The starting design is a nanobody aimed at a phospholipase/carboxylesterase/thioesterase domain-containing protein from Chloroflexota. All structures and binding effects here are computed predictions, not experimental measurements.

Starting design: EVQLVESGGGLVQPGGSLTLSCAASGSSISGYIMAWYRQAPGKKRELVAGINSNGVTLYMDSVKGRFTISRDNAKNSVYLQMNSLRAEDTAVYYCAAKPFSLAAGGHYWGQGTLVTVSS

Target: MKAKQIQGRSLLYLAIEPDDFSPDNPLPLIILLHGFGASMADLASLSMAFKSEGYVFVFPNAPIPIQVGPGLSGYAWTPPRESGSDTEDSEERAEEALDTLFEEVMERYNVEPGNVLLGGFSQGGMMSYRCGLIRPDLFAGLIIMSSRVSSPDAIRDRLPEDRSQPIFVSHGTSDMMIPISGGRDSRDFLEAEGYTFEYHEYPMGHEITQQVLDDMVAWTNNVLPPGGQD

Computed backbone of the complex, before any changes:
């Protein structure tokens, strides 16, 4: 596997490909969105939990720089909250940037609609709900880690009739950044809207443990099997 | 519960070589994805190389062919062989165990080891 940093039309991203990848033999695509104050590299090593050479991975860098320490930069999909006035516009701009990225990377890797998983951690999970629930034609399933549905009423008005899209949800019972109630509210939202999904609670904080990875990879193997031989 | 200690950093001339070591304690690394990251002054921490439990490797294009990641599960250790070093390889290098976490405390990161490439 090899990693490439690519300046896309809307977003910088890290792509992880098999060493001998060819668009003439396309593979399923996994797109994972990082959390608030992180960067495109933060989730990149999760690619190593999946079957080698079975996927192409894309890790977009969120567009808004955030200072996370002396000389340290992170990135965000939406700005730190100022008194509420910009949040919906910022989510729309992030969604537009991600839609442009999805089109670009699907063209680059010759991936057809329905052969893509979208997922994310924390704020990246919120964007995955926002972008992914409305496109079951594009995304074969969603991976949601330590996150919540941020604007349930706005999303509800946009949901398609097809509620069969697979969803994998993980959340820590001791999560201090997004309390477990946020995960449970999102579970209740999905259930009320008629989704059938996997929901898992783990004895962990705001993190991704090895057990989360094992469960996520097993779910992924069923929903979007790895490409290549066999 | 995994504690990681990096070593082998130092001052080296351009074109030189260094071997970084990462000793793990508290738990076995045999089931873990292990990685090296680096951070240069004023830059974000970036992935350098990774290795899974089956020995499959991942390299950033900037280091591929020059750097080699390896693991020795019997010694509970991970290594980074760095050859043909360049000034842009100057950074603090961190060993990391998967899963990665942003949670305070219990980070699966080492303290880092400084590599300086200077003529």

Numbering runs sequentially along each chain, not by an antibody scheme, and residues are the binder's unless marked as the target's.

The nanobody rests on CDR2 and the framework just after it. Y59 and D61 make backbone-to-backbone hydrogen bonds with A3 in the target's N-terminal strand. L58 and M60 cover a largely nonpolar patch nearby, K64 forms a salt bridge with target D19, and N52 meets target M48 on a helix. Each round mutates the parent sequence, meaning the best design so far.

## Round 1: G50R+S101R

G50 in CDR2 grazes target M48, and S101 in CDR3 grazes target H206 and E207. Computed binding goes down sharply, so the parent sequence stays. The variant cannot be placed reliably on the target. Two long, charged side chains may be hard to fit where small residues sat.

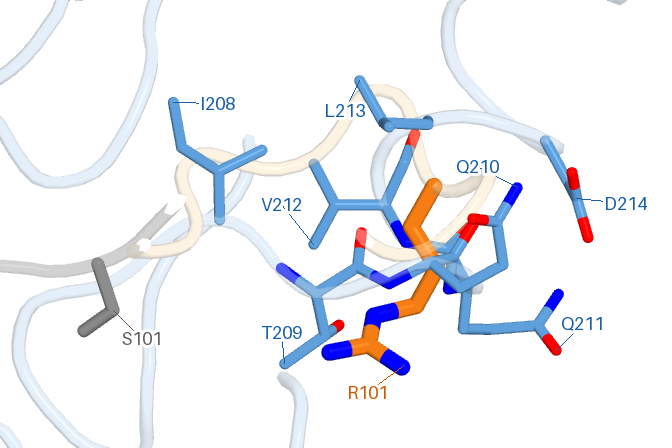
S101R near target I208, T209 and Q210, with the variant laid onto the parent's pose (old side chain gray, new orange, target blue). Each close-up shows one of several predicted models, with close polar atoms joined by dashes; the text goes by what most predictions agree on, which may be fewer bonds.

## Round 2: N52L+K98N

N52 lies against target M48 and hydrogen-bonds to its backbone, while K98 in CDR3 only brushes target D42 and S45. The variant is a poorer predicted binder and is dropped. Its pose is uncertain, so contacts cannot explain the result, although a leucine side chain could not keep that hydrogen bond.

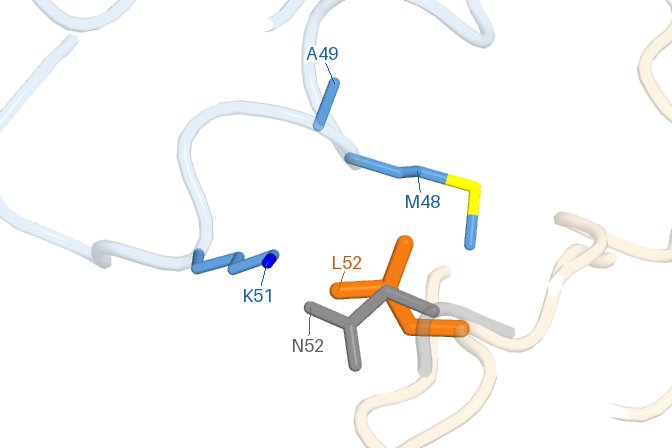
N52L beside target M48, A49 and K51.

## Round 3: I33V

I33 in CDR1 has marginal contact with target S45 and M48. The mutation is computed to be favorable and enters the parent sequence. V33 settles against target S45. Elsewhere, K98 gains a salt bridge with target D42, V56 reaches target M48 and M60 reaches target Q5, while N52 loses its hydrogen bond. Removing one carbon probably lets the binder seat more comfortably along the helix.

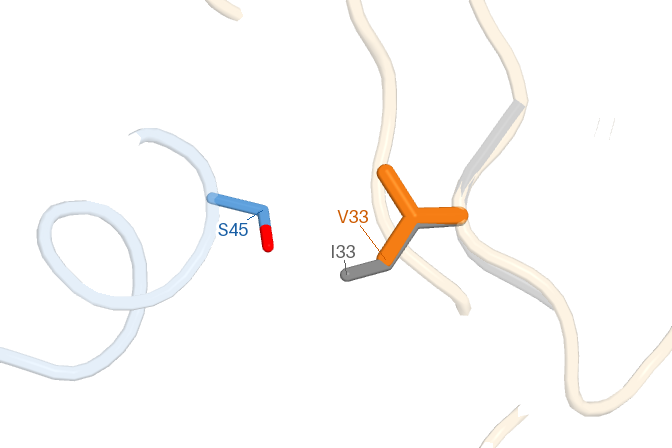
I33V beside target S45, with the old binder laid onto the new pose.

## Round 4: F100Y+A104N

In CDR3, F100 lightly touches target I208, and A104 does the same with target F36. Computed binding goes up, and both mutations are carried forward. Y100 nestles against target L46, I208 and L213, whereas N104 only skims target F36 and G37. A103 gains contact with target H206, though L58 and M60 let go of target A3 and Q5. Better burial of the aromatic ring is a plausible reason, but neither mutation is tested alone.

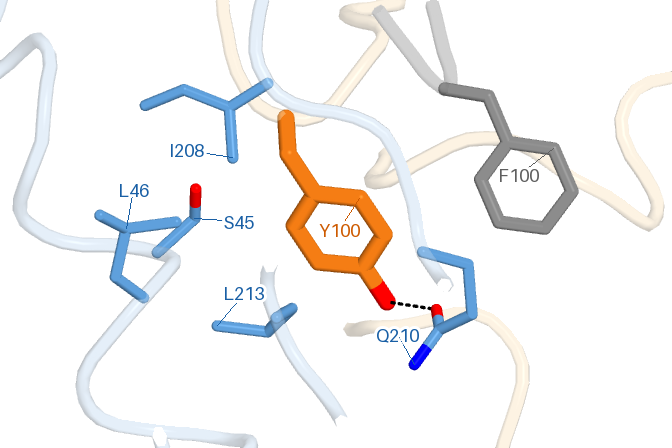
F100Y among target L46, I208, Q210 and L213, with the old binder laid onto the new pose.

## Round 5: N52D+G105P

N52 leans on target M48, and G105 in CDR3 has no consistent partner. The pair is predicted to be very harmful and is discarded. D52 still meets target M48 and P105 grazes target G37, but Y100 leaves target I208. A charge beside methionine may be costly to desolvate, or proline may distort the loop.

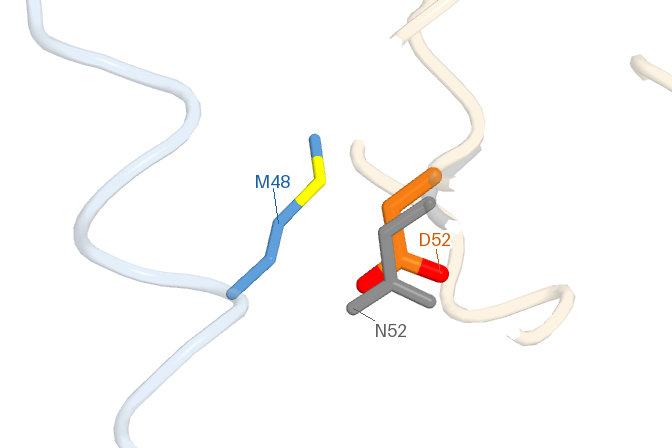
N52D beside target M48.

## Round 6: K98S+S101G

K98 rests on target D42 and hydrogen-bonds to its backbone. S101 shares a backbone-to-backbone hydrogen bond with target I208. The variant is a much poorer predicted binder, and the parent sequence stands. S98 has no lasting contact, G101 only brushes target D42, S45 and L46, and A103 leaves target H206. Serine lacks lysine's reach and charge, which likely matters, and glycine may also loosen the loop.

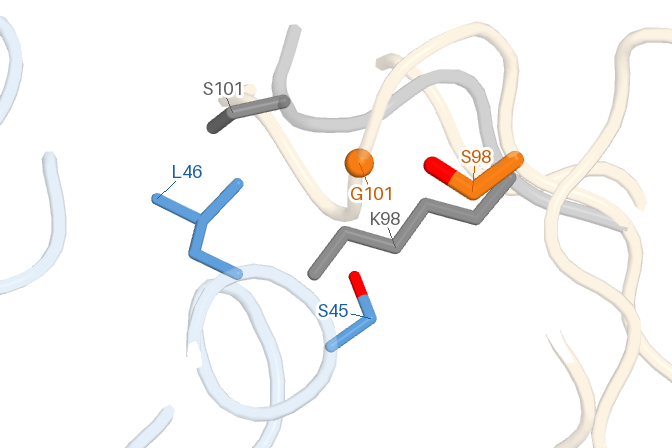
K98S+S101G with target S45 and L46, the old binder laid onto the new pose.

## Round 7: L58I+K98N

L58 sits among target M1, I16 and M48, while K98 holds target D42. Computed binding goes far down, and neither mutation is kept. I58 retains leucine's partners and adds target A3, and framework K44 reaches target Y75. N98 trades target D42 for a hydrogen bond with target S45, and K64 loses its hydrogen bond to the backbone of target M1. Losing lysine 98 is a likely cause, since rounds 2 and 6 share that change.

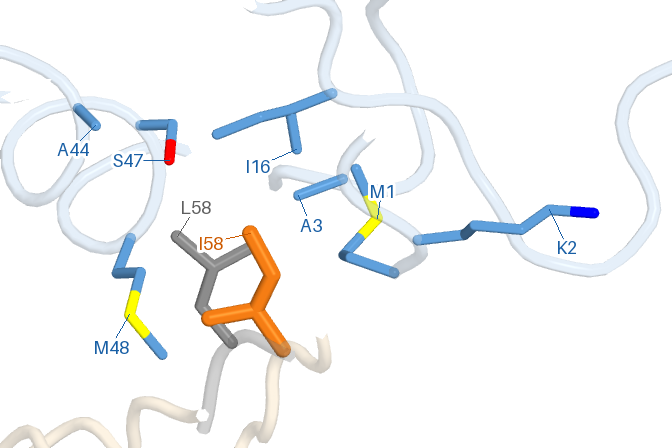
L58I among target M1, A3, I16 and M48.

## Round 8: Y59W

Y59 in CDR2 pairs with target A3 through the backbone. Tryptophan is computed to be unfavorable, so tyrosine stays. W59 preserves the pairing, but K64 loses its hydrogen bond to target M1. The larger ring may disturb its neighbors at the target's N-terminus.

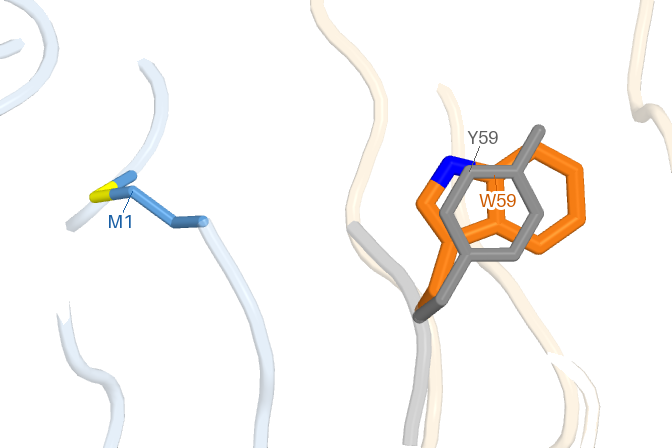
Y59W beside target M1.

## Round 9: S101I+G105Y

S101 has its backbone bond to target I208, and G105 makes no steady contact. The variant is inferior by the computed score and is set aside. I101 keeps the bond and adds packing against target I208, Y105 meets target G37, and A103 loses target H206. These contacts do not clearly explain the decline.

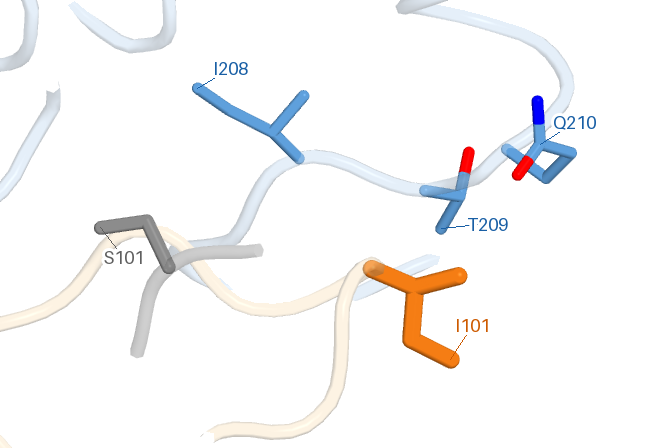
S101I near target I208, T209 and Q210, with the old binder laid onto the new pose.

## Round 10: V56N+G105Y

V56 in CDR2 lies against target M48, while G105 lacks a regular partner. Computed binding goes down, leaving the parent sequence unchanged. N56 hydrogen-bonds to the backbone of target M48, and Y105 finds nothing to hold. The new polar bond may not repay the lost nonpolar packing, though tyrosine 105 could also be a burden.

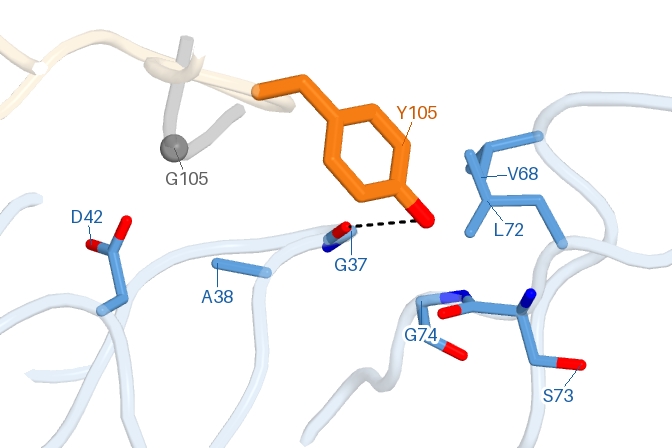
G105Y with target G37, A38, D42 and L72.

## Round 11: Y59N+Y100L

Y59 bonds to the backbone of target A3, and Y100 contacts target L46, I208 and L213. Together the mutations are predicted to be harmful, and both are dropped. N59 keeps the backbone bond, but L100 exchanges tyrosine's partners for target Q210. L58 gains target A3, and A103 loses target H206. Leucine may fill this site less well than a ring, although position 59 could contribute.

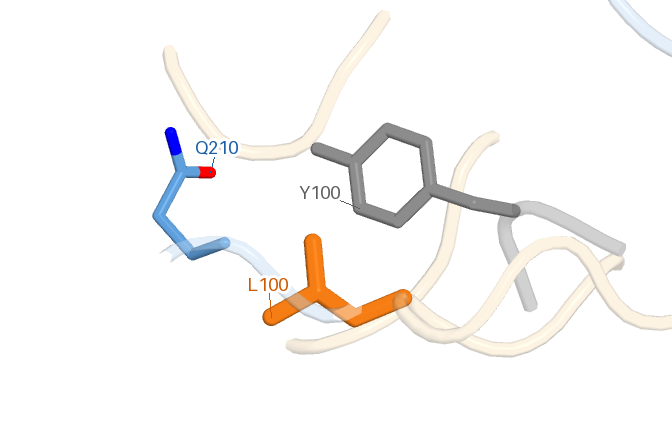
Y100L beside target Q210, with the old binder laid onto the new pose.

## Round 12: L58R+G105K

L58 is tucked against target M1, I16 and M48, and G105 has no stable contact. This pair is computed to be strongly unfavorable and is rejected. No dependable pose emerges. Placing a charged arginine in that greasy patch is the likelier problem.

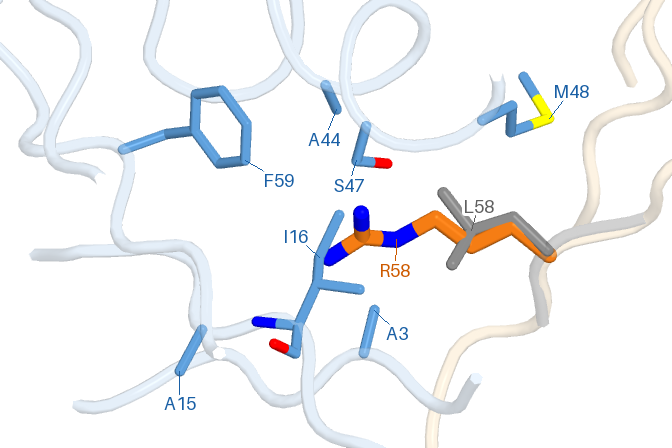
L58R near target A3, I16 and M48, with the variant laid onto the parent's pose.

## Round 13: G50I+S101G

G50 scarcely reaches target M48, and S101 bonds to the backbone of target I208. The variant is a better predicted binder and becomes the parent sequence. I50 presses against target M48, while L47, L58 and M60 gain target A41, A3 and Q5, respectively. G101 gives up the backbone bond, Y100 leaves target I208, and A103 leaves target H206. Isoleucine plausibly fills a nonpolar gap unsuited to the arginine of round 1, though the two mutations are not separated. Since S101G is tolerated here, K98S looks the likelier cause in round 6.

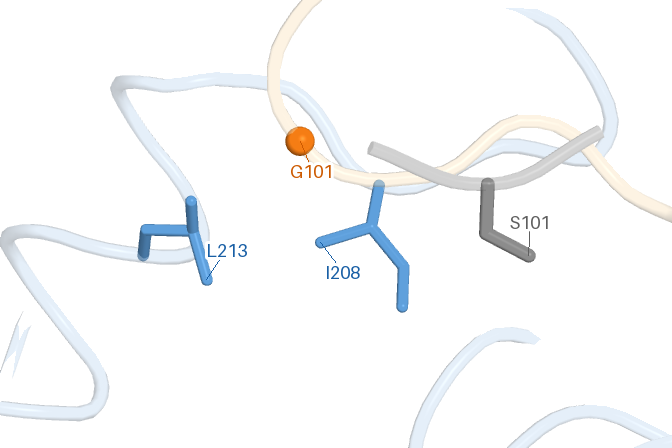
S101G near target I208 and L213, with the old binder laid onto the new pose.

## Round 14: A103P+H107Y

In CDR3, A103 skims target E207 and H107 skims target D42. Computed binding goes down steeply, so the parent sequence is retained. P103 lodges against target L43, F121 and I208, Y107 remains marginal, and L58 loses target K2. The contacts hardly account for so large a drop, but proline may strain the loop.

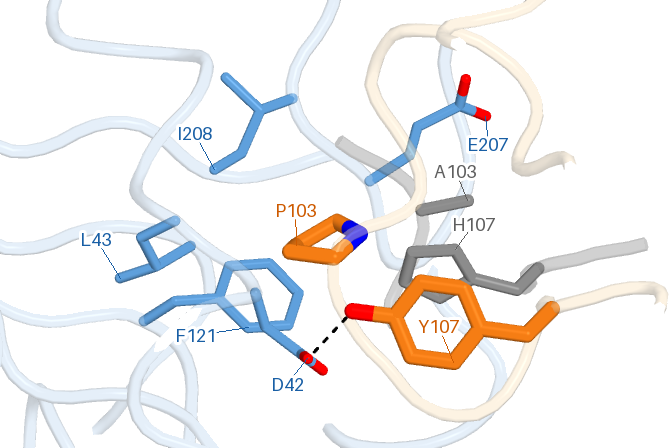
A103P+H107Y with target D42, L43, F121, E207 and I208.

## The resulting design

The best design carries I33V+G50I+F100Y+S101G+A104N. It is a far better predicted binder than the start, with a confidently modelled interface.

Final sequence: EVQLVESGGGLVQPGGSLTLSCAASGSSISGYVMAWYRQAPGKKRELVAIINSNGVTLYMDSVKGRFTISRDNAKNSVYLQMNSLRAEDTAVYYCAAKPYGLANGGHYWGQGTLVTVSS

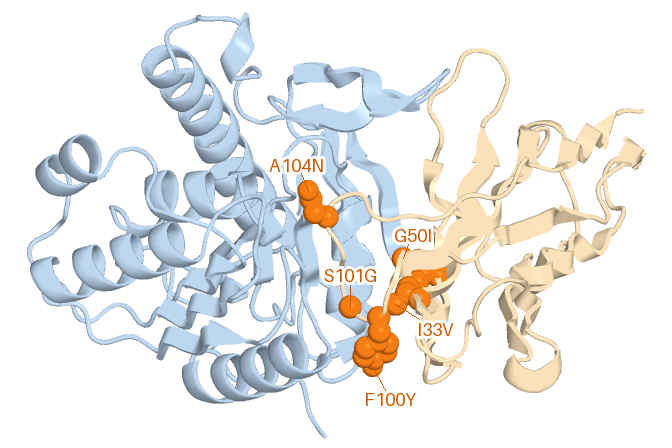
The final complex, with the target pale blue, the binder pale orange and side chains that differ from the start as orange spheres.

## What this target wants

The predictions favor a binder that grips both the target's N-terminal strand and the neighboring helix. Y59 and D61 pair with the backbone of target A3, L58 and M60 supply nonpolar packing, and K64 offers a positive charge to target D19. On the helix, the favored arrangement surrounds target M48 with nonpolar I50 and V56 and neutral N52, sets a compact V33 on target S45, and extends the long, positive K98 to target D42. Further along CDR3, the best design has aromatic Y100 on target Q210, a small residue at 101, and N104 on target F121.

The predictions disfavor tryptophan at 59. They also disfavor variants that replace K98, put charge at 50, 52 or 58, add bulk at 101 or 105, or place proline at 103 or 105, although these lessons all rest on paired mutations.